Researcher: The target is a DUF1062 domain-containing protein from Oscillospiraceae, possibly just one domain of it.

Target sequence: MEHIDWEVQYLSLPAVRRHCQKCGGPSRFVCSGNFRVNAQRKSLDIWLIYRCACCHTTYNMDVYSRVRPDNIPPSELARFLQNDEQLAWQYATDNSVLQKNGVVLDTVDYRIQGLLPTPQMGKIQLQLHSRYALPVRVGTVLRKKMEFSAGELKILVESGRIWMDESDRRWIRRKLFYGCTLYMQLPPKEY

Starting minibinder, 64 residues: NKRERLKKMAKELEKKIRDLVIEYGSGDDPDSDDSHNSGMTEEQRKILQDVAKEYEEIVEELKQ

What is the site like?

Modeller: The binder's two helices meet a largely nonpolar helical surface, including target P69, P74, L77, A78 and L81. Its connecting loop reaches the target strand around R36. Every structure and binding effect here comes from prediction, not measurement.

Researcher: Do I to P at position 17 and R to K at position 45 improve affinity?

Modeller: No, predicted affinity drops sharply. Binder I17 lies against target L77, and binder R45 hydrogen-bonds to L81's backbone. The variant has no reliable pose. Proline may disrupt the first helix, but neither mutation is isolated.

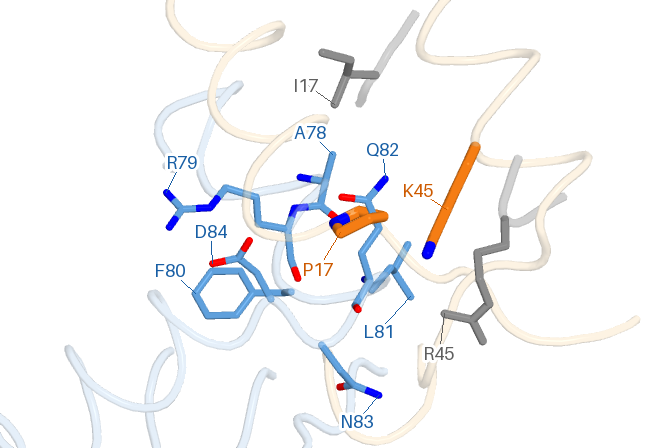
I to P at position 17 overlaid on the earlier pose near target A78 and L81, with old side chains gray, new ones orange and target residues blue. In every panel, a dashed line is a polar contact in that particular model; the text counts only contacts that most of the models share.

Researcher: With H to G at position 36 and S to N at position 38, is binding better, worse or the same?

Modeller: Much better, in the prediction. In the binder's loop, H36 rests on target N34, whereas glycine's backbone hydrogen-bonds to target N83. Serine has no steady partner, but asparagine bonds to target V37's backbone and touches L81. Its amide plausibly suits the strand's exposed backbone. Both mutations enter the working design.

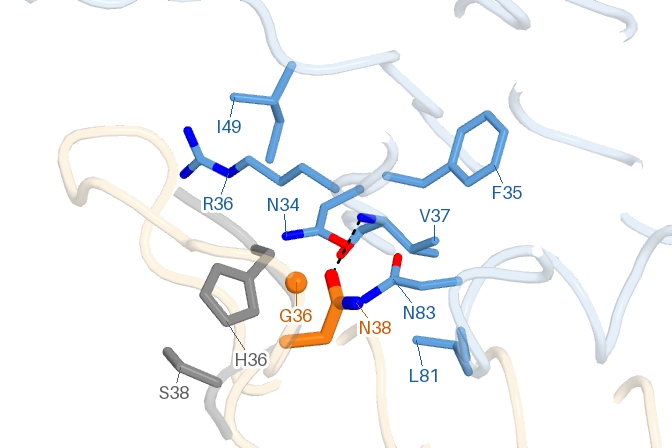
H to G at position 36 and S to N at position 38, beside target N34, V37, L81 and N83.

Researcher: Do I to T at position 22 and A to K at position 52 reduce affinity?

Modeller: Yes, the predicted loss is large. Binder I22 sits against target K42, L44 and P69; threonine only grazes A39 and P69. Lysine, on the second helix, adds contact with target A78, R79 and Q82, apparently without compensating. The working design stays.

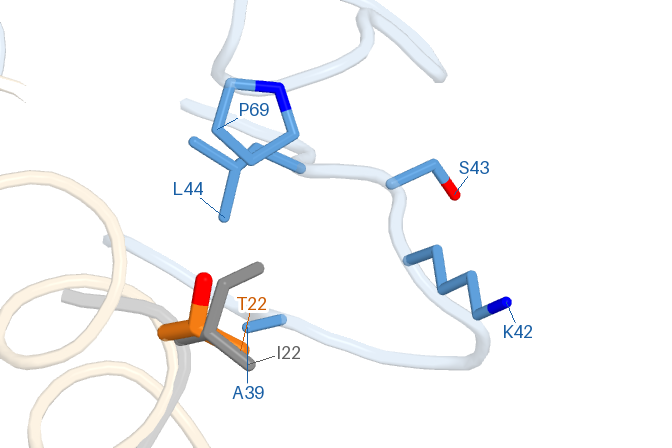
I to T at position 22, near target K42, L44 and P69.

Researcher: Do R to Y at position 18 and E to K at position 56 strengthen binding?

Modeller: No, computed binding weakens greatly. Tyrosine keeps contact with target P69 and L77 but gives up arginine's salt bridge to D70. Lysine forms another with target D84, yet nearby nonpolar contacts in the first helix are lost. Neither mutation is kept.

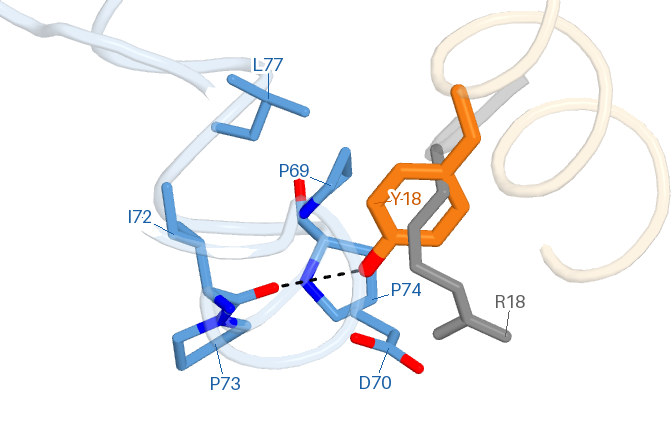
R to Y at position 18, near target P69, D70 and L77.

Researcher: How does R to Y at position 18 compare when paired with Y to E at position 24?

Modeller: Again far worse than the working design, as modelled. Binder Y24 brushes target L81, while glutamate finds no lasting partner. The bridge to target D70 disappears in both tyrosine variants, suggesting that its charge matters.

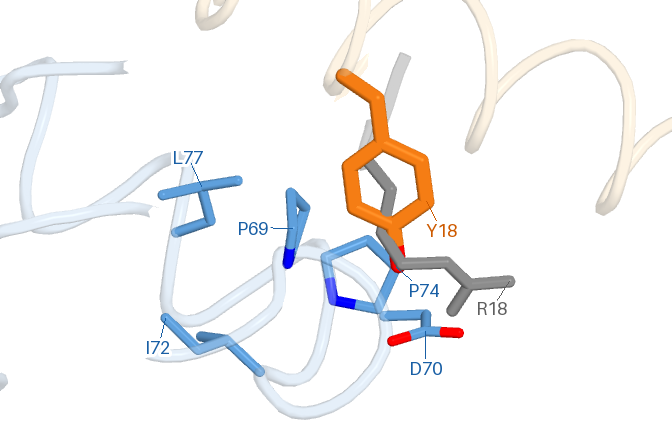
R to Y at position 18, beside target D70, P74 and L77.

Researcher: Do V to Q at position 21 and E to Q at position 56 weaken binding?

Modeller: Yes, predicted binding falls steeply, with no dependable pose. Binder V21 nestles among target L44, L77 and L81, whereas binder E56 only skims S75. A polar amide among leucines is the likelier culprit.

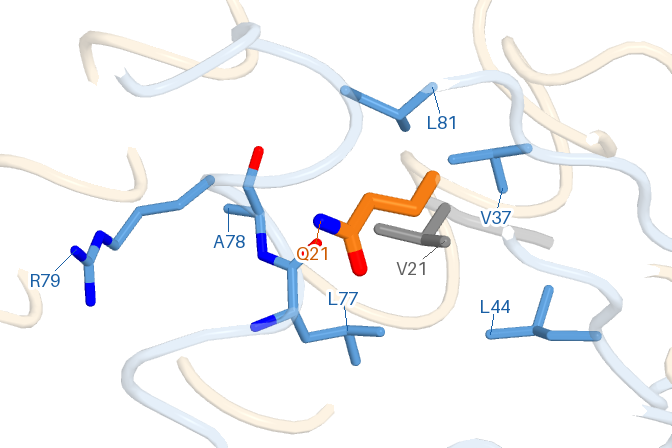
V to Q at position 21, overlaid on the earlier pose near target L44, L77 and L81.

Researcher: Do E to F at position 14 and D to P at position 31 raise affinity?

Modeller: No, expected affinity drops sharply. Binder E14 leans on target P74, and binder D31 grazes R36. No convincing pose emerges, so contacts cannot show whether the bulky ring or stiffer loop is responsible.

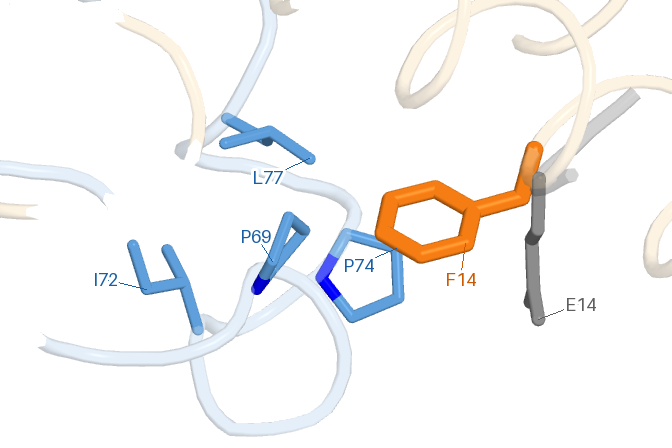
E to F at position 14, overlaid on the earlier pose near target P74.

Researcher: Are M to I at position 40 and Q to R at position 49 better, worse or the same?

Modeller: Better, by prediction. Isoleucine in the loop touches target L81 less than methionine does, while arginine lies against target Q82, which glutamine hardly reaches. Binder E56 also gains a hydrogen bond to target S75. The second helix may sit more snugly. Both mutations carry forward.

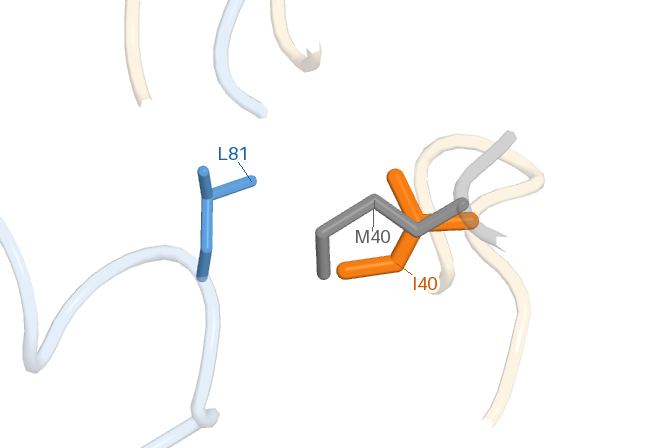
M to I at position 40, beside target L81.

Researcher: Do D to H at position 29 and N to D at position 37 lower affinity?

Modeller: No, they raise predicted affinity. Histidine loses aspartate's faint contact with target R36. Binder N37 only brushes target N34, but aspartate hydrogen-bonds to N83 and, through its backbone, to R36. This probably anchors the loop, though credit is shared. Both join the working design.

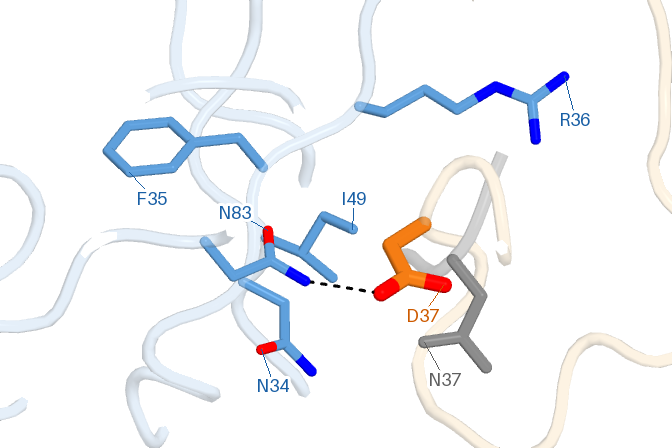
N to D at position 37, near target N34, R36 and N83.

Researcher: Do G to A at position 25 and S to D at position 35 improve binding?

Modeller: No, modelled affinity drops. Alanine keeps glycine's backbone bond to target A39 and adds contact with that strand. Position 35 stays marginal, but binder D37 loses target N83, hinting at a shifted loop. Neither mutation stays.

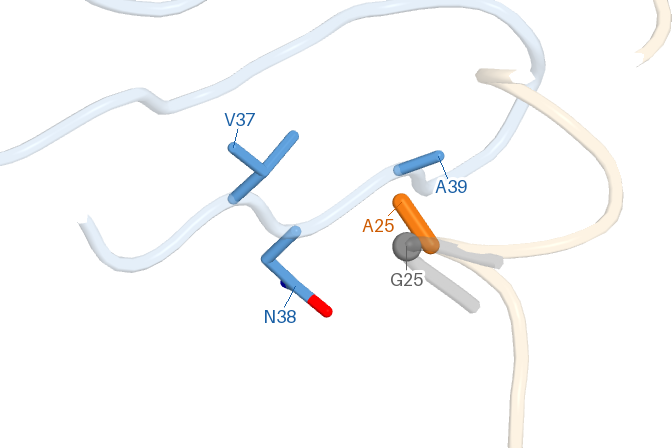
G to A at position 25, beside target V37, N38 and A39.

Researcher: Where do V to H at position 21 and D to Y at position 34 leave binding?

Modeller: Predicted to be far worse. Histidine retains target L77 and L81 and adds V37 and A78; tyrosine in the loop settles on target R36. However, binder G36 loses its bond to R36, and binder D37 its bond to N83. Like glutamine, histidine may be too large and polar here.

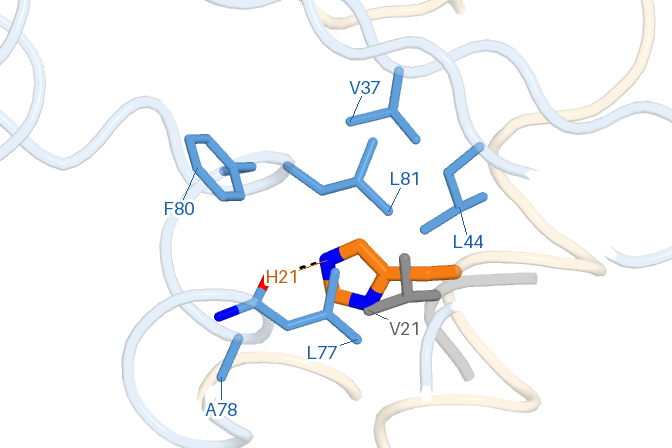
V to H at position 21, near target V37, L77 and L81.

Researcher: Do Y to W at position 24 and D to E at position 37 reduce affinity?

Modeller: Yes, heavily in the prediction. Tryptophan loosens tyrosine's contact with target L81. Glutamate trades target R36 and N83 for N34 and a salt bridge with R51, while binder G25 loses its bond to A39. The longer acid may pull the loop out of place.

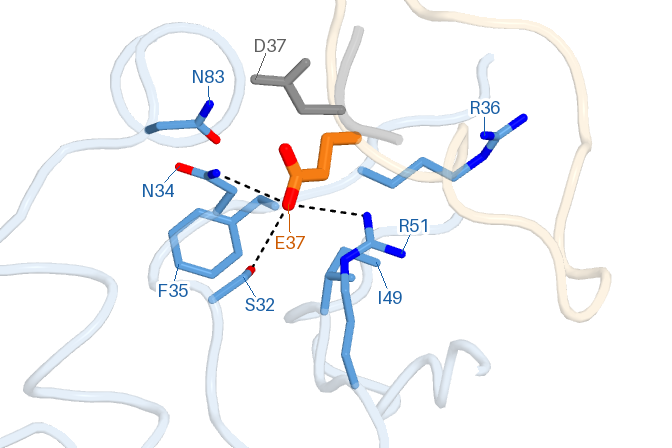
D to E at position 37, near target N34, R36, R51 and N83.

Researcher: Do L to A at position 48 and Y to N at position 55 improve affinity?

Modeller: No, computed affinity drops greatly. Binder L48 covers target A78 and L81, but alanine reaches only L81. Asparagine loses tyrosine's contact with target P74. Both likely strip useful nonpolar surface from the second helix.

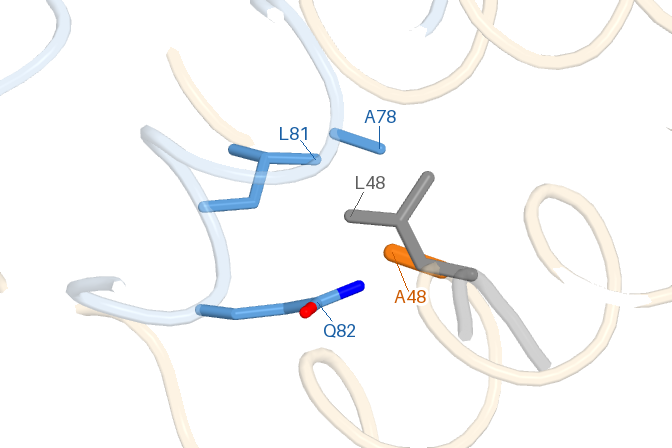
L to A at position 48, beside target A78 and L81.

Researcher: Are D to S at position 28 and E to Q at position 56 better, worse or the same?

Modeller: Much worse, as predicted. Serine bonds to target V37's backbone, where aspartate has no steady contact. Glutamine loses glutamate's hydrogen bond to target S75, perhaps because a neutral amide is a weaker acceptor.

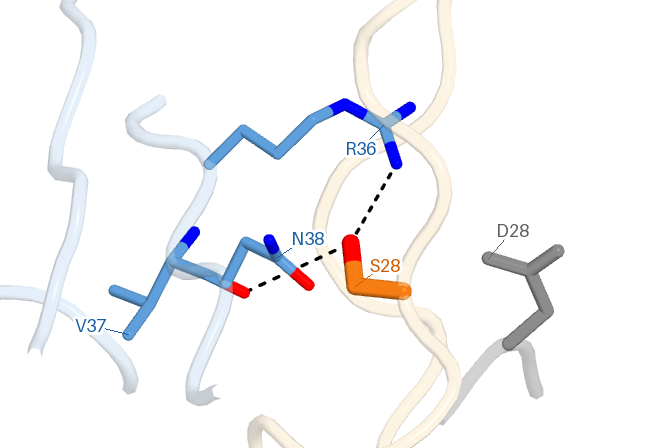
D to S at position 28 near target V37, with the old binder overlaid on the new pose.

Researcher: Do I to V at position 22 and R to Y at position 45 weaken binding?

Modeller: Yes, the expected loss is large. Valine scarcely reaches target P69, which isoleucine rests on. Tyrosine adds contact with target Q82, but binder I17 loses P74 and A78. The shorter side chain may unseat the first helix.

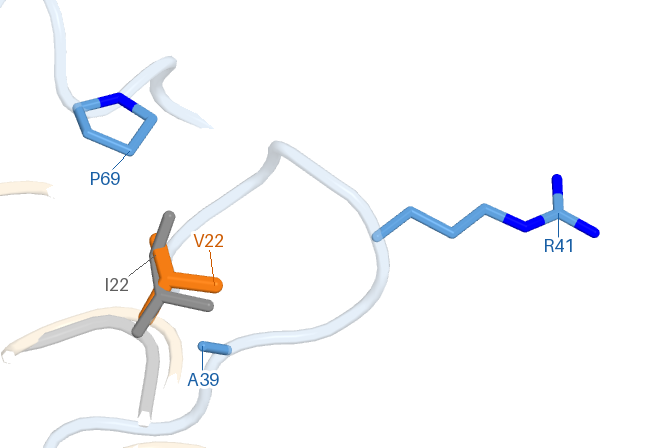
I to V at position 22, near target A39, R41 and P69.

Researcher: Do I to N at position 22 and I to M at position 40 improve affinity?

Modeller: No, predicted affinity drops sharply. Restored methionine touches target L81, as isoleucine does, but asparagine leaves P69. Each replacement of binder I22 weakens that contact, though none comes alone.

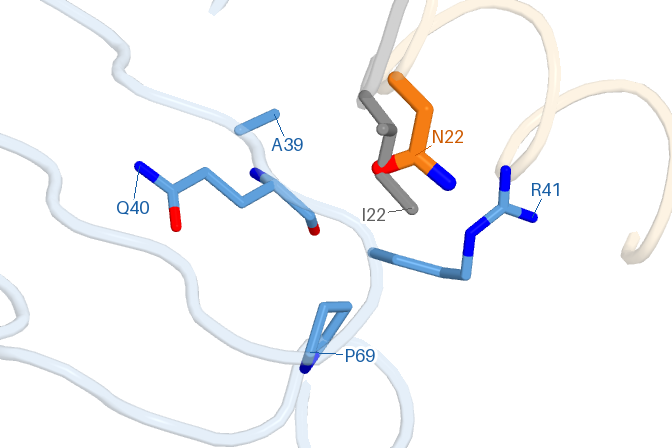
I to N at position 22, near target A39, Q40 and P69.

Researcher: Which design is best overall?

Modeller: The working design from step nine, predicted to bind far better than the start, with a confident interface. It carries binder H29, G36, D37, N38, I40 and R49.

Final sequence: NKRERLKKMAKELEKKIRDLVIEYGSGDHPDSDDSGDNGITEEQRKILRDVAKEYEEIVEELKQ

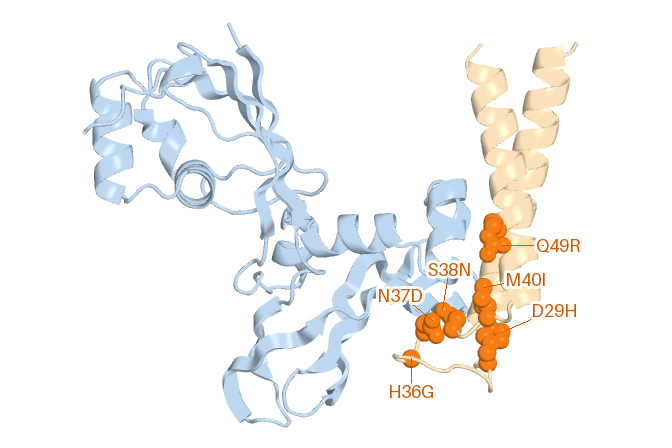
The final complex, target pale blue and binder pale orange, with mutated side chains as orange spheres.

Researcher: What does this target want from a binder?

Modeller: With the caveat that mutations come in pairs, the predictions favor nonpolar coverage of the target's helical surface: binder I17 and Y55 on P74, V21 on L77 and L81, I22 on P69, and L48 on A78 and L81. At the edges, they favor binder R18 near target D70 and binder E56 bonding to S75.

Along the target's strand, they favor small or short polar residues: binder G25 at A39, G36 and D37 at R36, with the aspartate also reaching N83, and N38 at V37's backbone. They disfavor proline in the first helix, polar or shortened replacements in the nonpolar patch, and a longer acid at position 37, even when new contacts appear.